# Reviewing a minibinder for human Roundabout homolog 3

This site on a fibronectin type-III domain of human Roundabout homolog 3 posed a mixed chemical problem. A binder had to cover strands where nonpolar side chains lay beside polar ones, along with a loop whose small residues left the backbone exposed.

Target sequence: PPQGVAVALGGDGNSSITVSWEPPLPSQQNGVITEYQIWCLGNESRFHLNRSAAGWARSAMLRGLVPGLLYRTLVAAATSAGVGVPSAPVLVQLPSPPD

Starting binder sequence: SEMRDDYTQEELDRLFAKYYRVVGRKNGVSAAEIRRNARANIAAMRQFSLAEQRFILQGMIRAQGVTLDEVEAEPDGND

The two are predicted to dock like this:
């Protein structure tokens, strides 16, 4: 799985995040990484977002998230053999909208 | 074309195995490598809840240009 996965709030503060990662350990790579897949799962998986990133990328922004939810964020690398096991989830609490 | 929301662990294990066979075959990966990769990944997927595994699989299928119908139609393997 990808290493060092980290999540930061996006610039708008309540509906986006920036996810960053490093490639899997060399001993865990099963070929050339062609892309990454990122999931953001909230409200016990009732709200979810999935996007892709290029194999050279080390970060991605996810937009359109529902404010106020606690999200679990996963990253996985893909090769010709398919998408591998995602990283351990990283939690991020999006703030509620201002009153 | 829609994922169910009530898969058992056994059903998810089979769908993951079918996914790796479909994708690996399309990309010219040997049958032996497909089996080895699938066994390792399926075992590791069990660390996630059933709901999470469903969304993981949904994204995996979308990412590799295959369809749920193709994955479901794949015969069960001999591994």
């Amino acid at each position: 799985p990808p290493q060092g996965v980290a999540v930061a709030l996006g610039g708008d503060g309540n509906s986006s995040i920036t996810v960053s990662w490093e490639p899997p350990l060399p001993s865990q790579q099963n070929g050339v990484i062609t892309e990454y897949q990122i999931w953001c799962l909230g409200n016990e998986s009732r709200f979810h977002l999935n996007r892709s990133a290029a194999g050279w990328a080390r970060s991605a922004m996810l937009r359109g998230l529902v404010p106020g939810l606690l999200y679990r964020t996963l990253v996985a690398a893909a090769t010709s053999a398919g998408v591998g096991v995602p990283s351990a989830p990283v939690l991020v609490q999006l703030p509620s909208p201002p009153d | 074309s829609e994922m169910r929301d009530d898969y058992t662990q056994e059903e998810l294990d089979r769908l993951f195995a079918k996914y790796y066979r479909v994708v690996g075959r399309k990309n010219g990966v040997s049958a032996a490598e497909i089996r080895r990769n699938a066994r390792a990944n399926i075992a590791a997927m069990r660390q996630f809840s059933l709901a999470e595994q469903r969304f993981i699989l949904q994204g995996m299928i979308r990412a590799q240009g295959v369809t749920l119908d193709e994955v479901e139609a794949e015969p069960d393997g001999n591994d």

All structures and binding effects were predicted by computer rather than measured. Each mutant was made from the best design so far. Substituted residues belong to the binder, and their contact partners to the target.

## Mutant 1

Phe55 to Tyr altered a helix 3 ring lying against target Leu41, Ser45 and His48. Predicted binding was essentially unchanged, and Phe55 stayed. Tyrosine kept those contacts and the backbone hydrogen bond to Trp39, so its hydroxyl apparently added little.

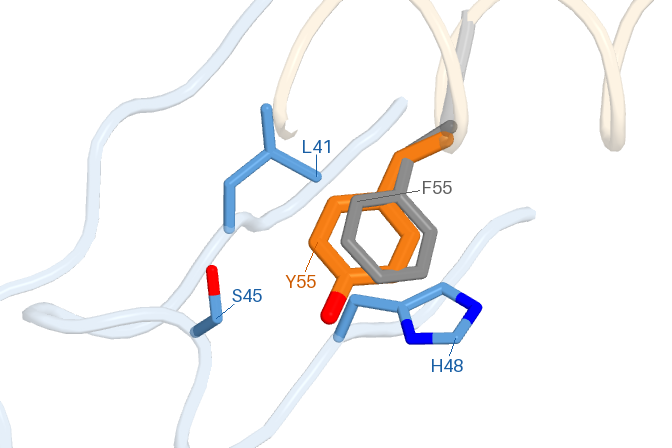
Phe55 to Tyr, with the old side chain gray, the new one orange, and target Leu41, Ser45 and His48 blue. Here and below, any dashes link polar atoms that lie close in one sampled model; the text goes by what most predictions agree on, which may be fewer bonds.

## Mutant 2

Gln47 to Ile in helix 2 accompanied Met60 to His and Arg62 to Pro in helix 3. Met60 had rested on target Val83, while Gln47 grazed Val85 and Arg62 grazed Asn50. The mutant came out behind in the prediction. Ile47 reached Pro89 and His60 met Trp39 and Val83, but binder Phe55 lost its backbone hydrogen bond. Proline may have distorted the helix.

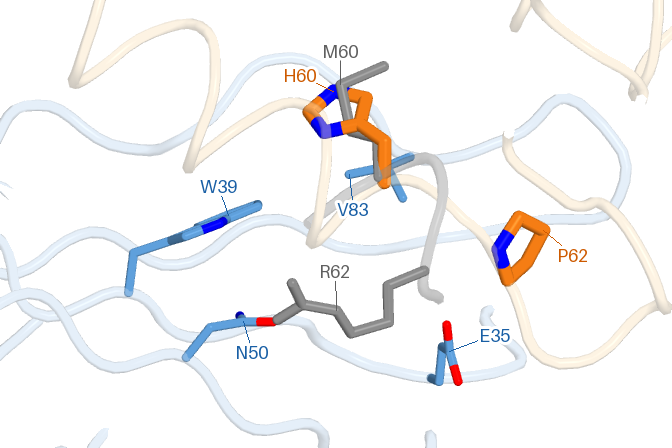
Met60 to His and Arg62 to Pro, near target Trp39, Asn50 and Val83.

## Mutant 3

Tyr20 to Phe in helix 1 joined the loop substitutions Phe48 to Tyr and Val66 to Ile. Tyr20 had hydrogen-bonded to the target's Val83 backbone, Phe48 had covered Leu74, Pro86 and Pro89, and Val66 had no lasting partner. The set was predicted to strengthen binding and was carried forward. Tyr48 lay against Leu41 and Leu74, Phe20 lost the hydrogen bond, and Ile66 stayed unengaged. Binder Val23 and Val29 gained target Ala81, suggesting a subtly different fit.

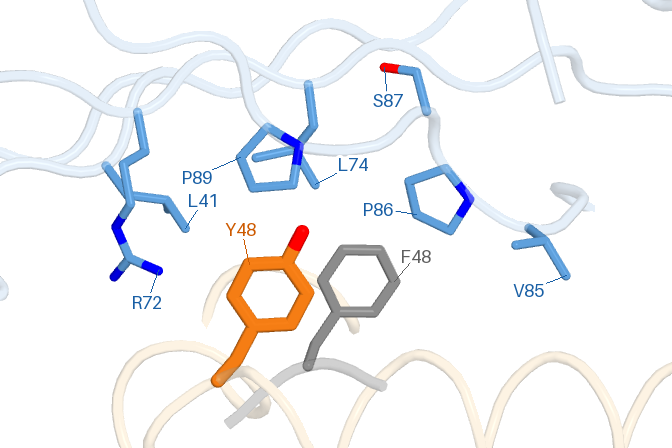
Phe48 to Tyr, near target Leu41, Leu74, Pro86 and Pro89.

## Mutant 4

Tyr19 to Val, Asn27 to Ser and Val29 to Ala changed helix 1 and the following loop. Tyr19 and Asn27 had hydrogen-bonded to the target backbone at Val83 and Ser80, respectively, and Val29 had touched Ala81. Predicted binding weakened sharply. The binder could not be placed reliably, perhaps because the shorter side chains no longer reached the target loop.

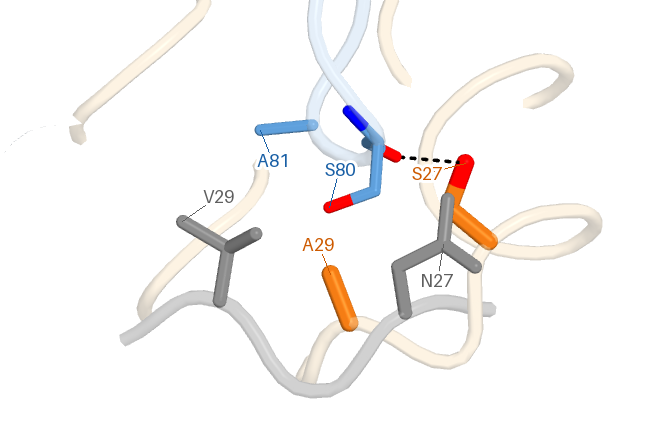
Asn27 to Ser and Val29 to Ala, beside target Ser80 and Ala81.

## Mutant 5

Ala44 to Met, Phe55 to Tyr and Arg62 to Tyr came together. Ala44, in helix 2, had grazed target Val85, Phe55 had spanned Trp39, Leu41 and His48 through Asn50, and Arg62 had hydrogen-bonded to Asn50. The prediction put this mutant far behind. Met44 packed against Val85 and Tyr55 added hydrogen bonds to His48 and Asn50, but Tyr62 disengaged. Since Tyr55 alone had been neutral earlier, the other substitutions were likelier causes.

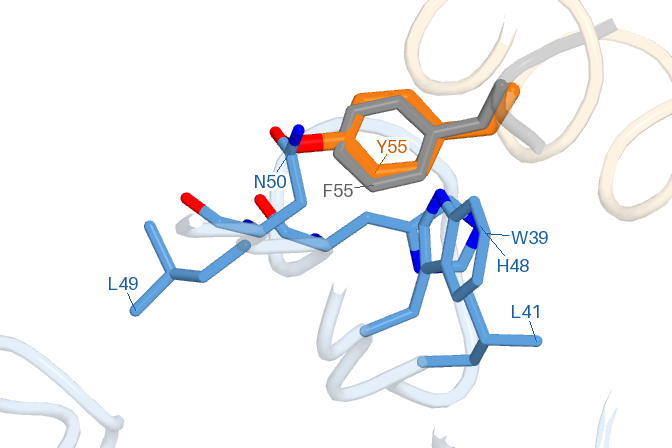
Phe55 to Tyr, among target Trp39, Leu41, His48 and Asn50.

## Mutant 6

Asn41 to Met replaced a helix 2 residue that only skimmed target Val83 through Pro86. It was predicted to boost binding and was kept. Met41 settled onto Gly84, Val85 and Pro86, a nonpolar stretch that probably suited its long, flexible side chain better than a short amide.

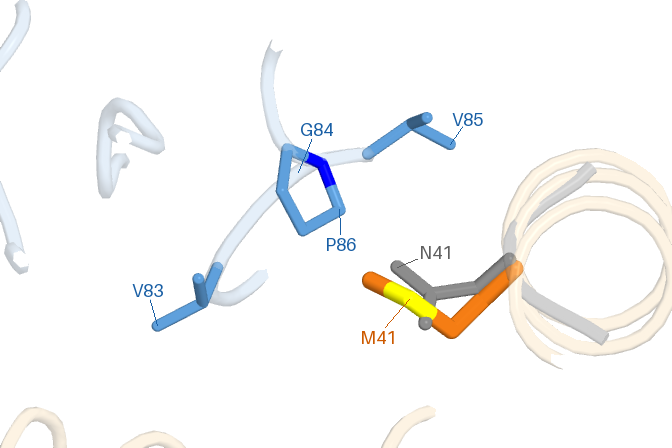
Asn41 to Met, beside target Val83 through Pro86.

## Mutant 7

This mutant combined Glu33 to Trp in helix 2, Tyr48 to Gly, and Gly59 to Tyr in helix 3. Glu33 had brushed target Asn30 and Ala81, Tyr48 had covered Leu41 and Leu74, and Gly59 had skimmed Gln37, Trp39 and Asn50. Modelled binding diminished greatly. Trp33 met Asn30 and Tyr59 hydrogen-bonded to Gln37, but Gly48 gave up the ring's packing. Binder Tyr19, Val23 and Val29 also lost packing, so bulk at position 59 may have displaced the binder.

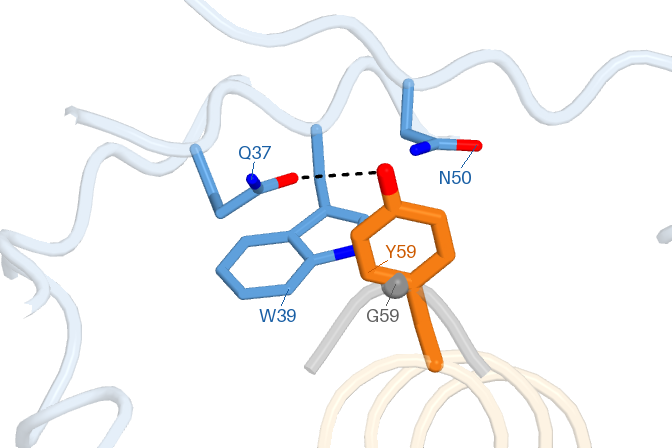
Gly59 to Tyr, facing target Gln37, Trp39 and Asn50.

## Mutant 8

Arg46 to Ala in helix 2 accompanied Ala51 to Glu and Gly59 to Ser in helix 3. Arg46 had no stable partner, Ala51 had grazed target Ser45, and Gly59 had skimmed Gln37, Trp39 and Asn50. The prediction came out level, and none was kept. Glu51 hydrogen-bonded to His48, and Ser59 to Trp39 and Asn50. Contacts lost by binder Ile56, Met60 and Gln64 may have offset these gains.

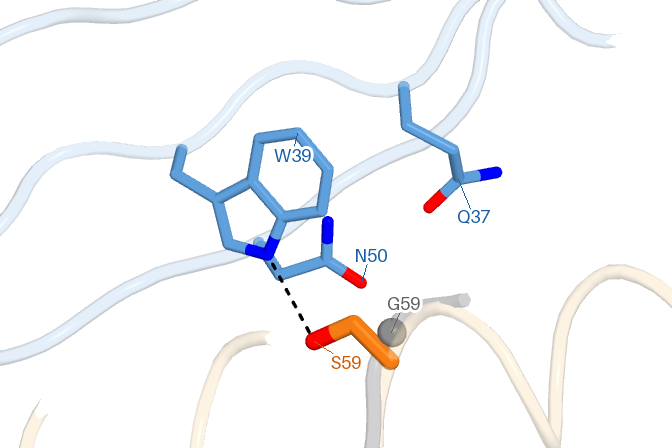
Gly59 to Ser, facing target Gln37, Trp39 and Asn50.

## Mutant 9

Ile56 to Glu changed a helix 3 residue seated on target Trp39 and Leu74. It was predicted to weaken binding severely. No reliable complex emerged, probably because burying a carboxylate against nonpolar side chains strips away its water without compensation.

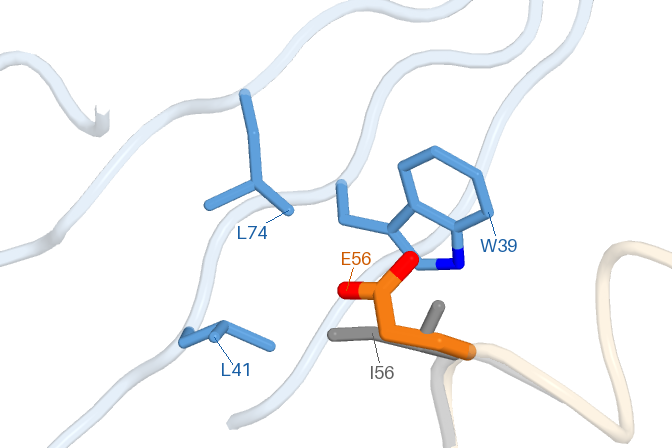
Ile56 to Glu, laid onto the earlier pose beside target Trp39, Leu41 and Leu74.

## Mutant 10

Phe20 to Tyr came with Gln64 to Met in helix 3 and Glu72 to Leu in helix 4. Phe20 had brushed target Ala81 and Val83, Gln64 had touched Gly82 and hydrogen-bonded to the Thr79 backbone, and Glu72 had no lasting partner. The mutant came out ahead in the prediction and became the best design so far. Tyr20 regained its bond to the Val83 backbone and Met64 lay along Ser80 and Gly82, plausibly securing that loop. Leu72 stayed unengaged.

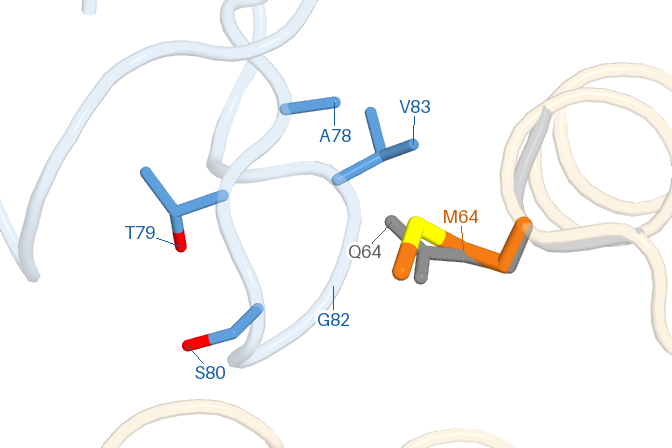
Gln64 to Met, near target Thr79, Ser80 and Gly82.

## Mutant 11

Ile56 to Ala shortened the side chain covering target Trp39 and Leu74. Predicted binding diminished. Alanine retained only Trp39, suggesting that this position needed reach as well as nonpolar character.

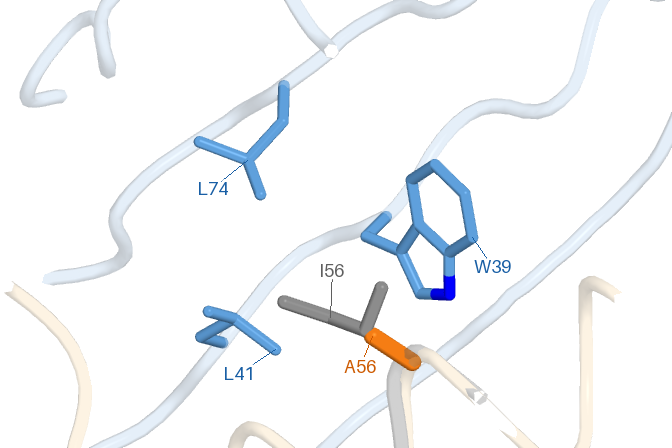
Ile56 to Ala, beside target Trp39, Leu41 and Leu74.

## Mutant 12

Tyr48 to Phe, Met64 to Gln and Ile66 to Val restored starting residues. Tyr48 had contacted target Leu41 and Leu74, Met64 had contacted Ser80 and Gly82, and Ile66 had no steady partner. This combination fell behind in the prediction. Phe48 added Pro89, whereas Gln64 merely grazed Glu35, making lost methionine packing a plausible cause.

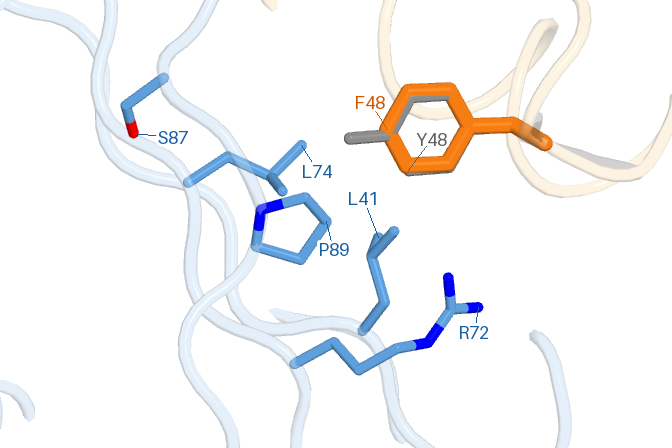
Tyr48 to Phe, near target Leu41, Leu74 and Pro89.

## Mutant 13

Tyr48 to Glu, Ile56 to Glu and Gly59 to Gln were combined. Tyr48 and Ile56 had together covered target Trp39, Leu41 and Leu74, with Gly59 skimming Gln37, Trp39 and Asn50. Binding was predicted to weaken drastically. No dependable placement was found. Glu56 alone had done likewise earlier and may have been sufficient here.

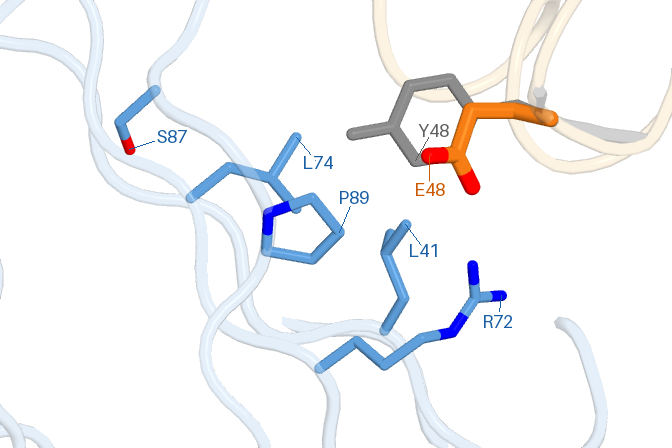
Tyr48 to Glu, laid onto the earlier pose near target Leu41, Arg72 and Leu74.

## Mutant 14

Met64 to Gln, on its own, replaced the residue lying along target Ser80 and Gly82. The substitution was predicted to diminish binding. Glutamine kept Gly82 and hydrogen-bonded to the Thr79 backbone, but lost Ser80. Methionine's packing was apparently worth more than that bond.

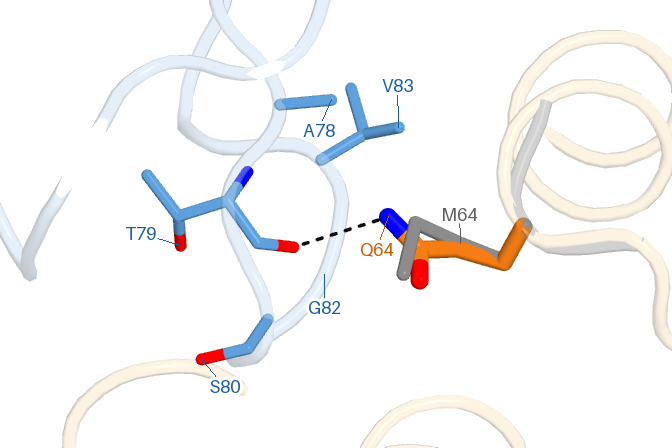
Met64 to Gln, near target Thr79, Ser80 and Gly82.

## Mutant 15

Tyr20 to Lys, Met41 to Arg and Ala51 to Gly were made together. Tyr20 had bonded to the target's Val83 backbone, Met41 had covered Gly84 through Pro86, and Ala51 had grazed Ser45. The mutant came out far behind in the prediction. Lys20 bonded to the Ala81 backbone instead, Arg41 scarcely reached Val85, and Gly51 lost contact. Charged groups probably suited this largely nonpolar loop poorly, and glycine may have loosened helix 3.

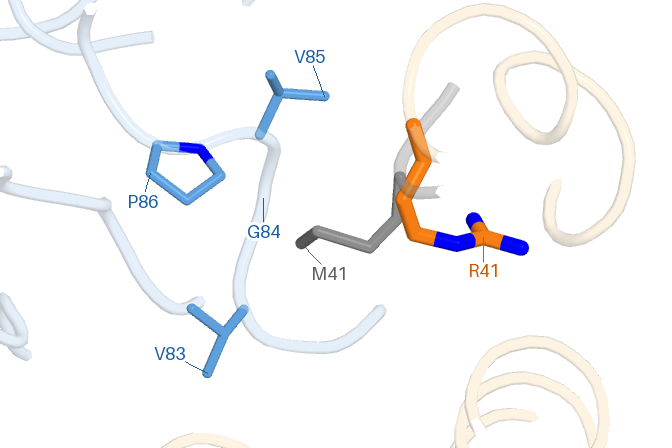
Met41 to Arg, beside target Val83 through Pro86.

## Mutant 16

Tyr48 to His exchanged the ring resting on target Leu41 and Leu74. Predicted binding held about steady, and tyrosine stayed. Histidine kept Leu74 and hydrogen-bonded to target Arg72, perhaps compensating for the lost Leu41 contact.

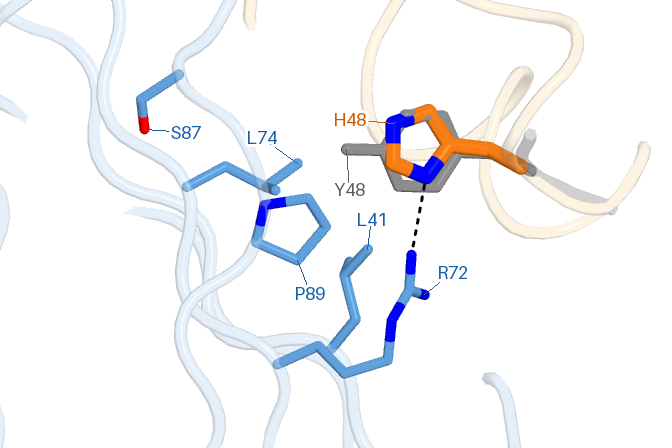
Tyr48 to His, near target Leu41, Arg72 and Leu74.

## Mutant 17

Tyr48 to Leu put an aliphatic side chain where the ring had met target Leu41 and Leu74. The prediction showed little difference, and the substitution was not adopted. Leucine made only glancing contacts, and binder Ile56 lost Leu74, so the contacts did not explain this tolerance.

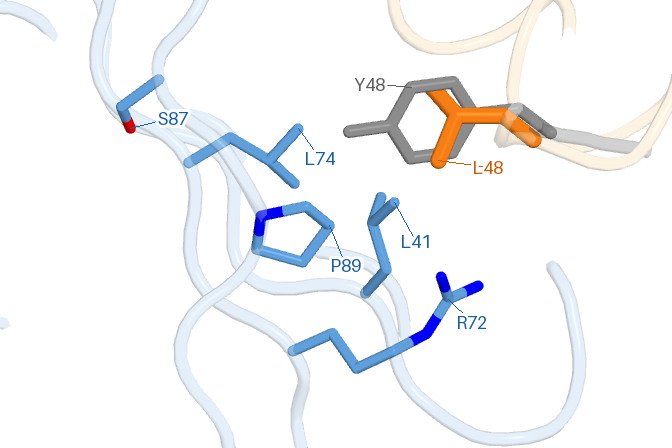
Tyr48 to Leu, near target Leu41, Arg72, Leu74 and Pro89.

## Mutant 18

Tyr19 to Phe and Val23 to Leu in helix 1 joined Met64 to His. Tyr19 had touched target Gly82 and bonded to the Val83 backbone, Val23 had met Ala81, and Met64 had covered Ser80 and Gly82. Together they were predicted to diminish binding greatly. His64 bonded to the Thr79 backbone, but Phe19 lost its hydrogen bond, Leu23 made only light contact, and binder Met41 slipped off Gly84 and Val85. The fit around the loop was probably disturbed.

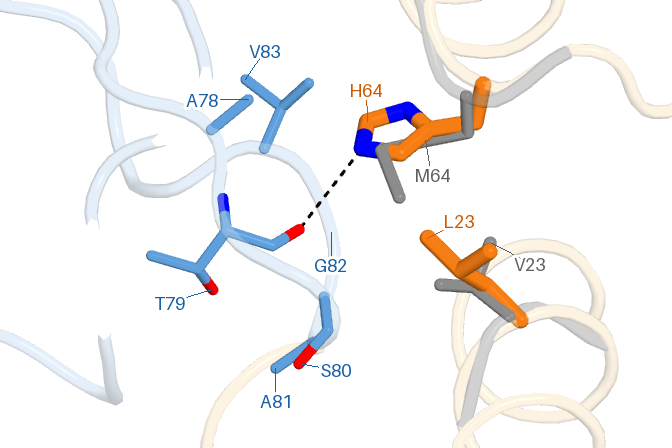
Met64 to His and Val23 to Leu, around target Ala78 through Val83.

## Mutant 19

Tyr19 to Phe and Tyr20 to Phe accompanied Gly59 to Asn. The tyrosines had hydrogen-bonded to the target's Val83 backbone, and Gly59 had skimmed Gln37, Trp39 and Asn50. Predicted binding weakened. Asn59 packed against Trp39 and Asn50, but the tyrosine bonds vanished and binder Val23 and Ile56 lost packing. Either the missing hydroxyls or crowding by asparagine could have contributed.

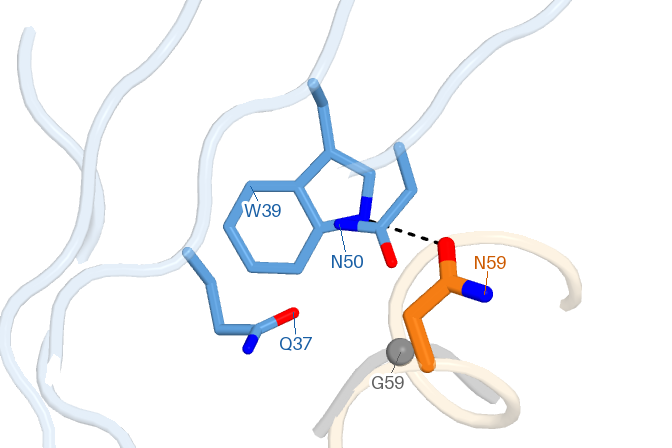
Gly59 to Asn, facing target Gln37, Trp39 and Asn50.

## The final design

Mutant 10 was the overall best, far ahead of the start in the prediction and with a confidently modelled interface. It carried Asn41 to Met, Phe48 to Tyr, Gln64 to Met, Val66 to Ile and Glu72 to Leu.

Final binder sequence: SEMRDDYTQEELDRLFAKYYRVVGRKNGVSAAEIRRNARAMIAAMRQYSLAEQRFILQGMIRAMGITLDEVLAEPDGND

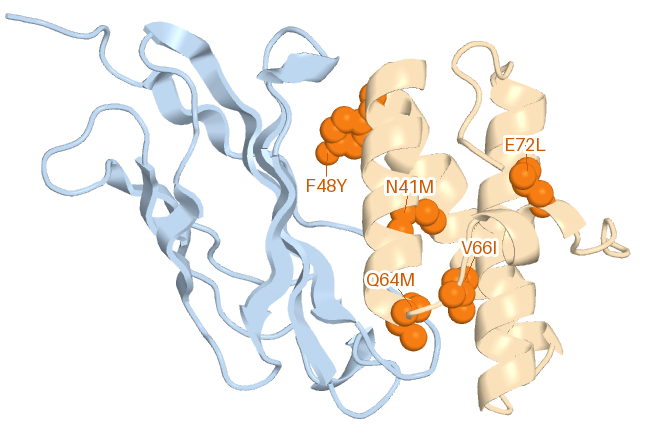
The final complex, with the target pale blue, the binder pale orange, and side chains differing from the start as orange spheres.

## What this target wants from a binder

The predictions favored nonpolar side chains with enough reach: binder Met41 on target Gly84 through Pro86, Ile56 on Trp39 and Leu74, and Met64 on Ser80 and Gly82. Single substitutions supported each. Evidence from combined substitutions also favored keeping binder Tyr19, Tyr20 and Asn27 hydrogen-bonded to the target loop's backbone, with compact Val23 and Val29 against Ala81.

Binder position 55 accepted Phe or Tyr in the starting design, and position 48 accepted Tyr, His or Leu. Binder Glu52 formed a salt bridge with target Arg72, but its importance went untested.

The predictions argued most directly against Glu or Ala at binder position 56 and short or medium amides at 41 and 64. Less certainly, they disfavored positive charge at 20 and 41, bulk at 59 and proline in helix 3. Overall, they favored preserving close packing over trading it for new hydrogen bonds.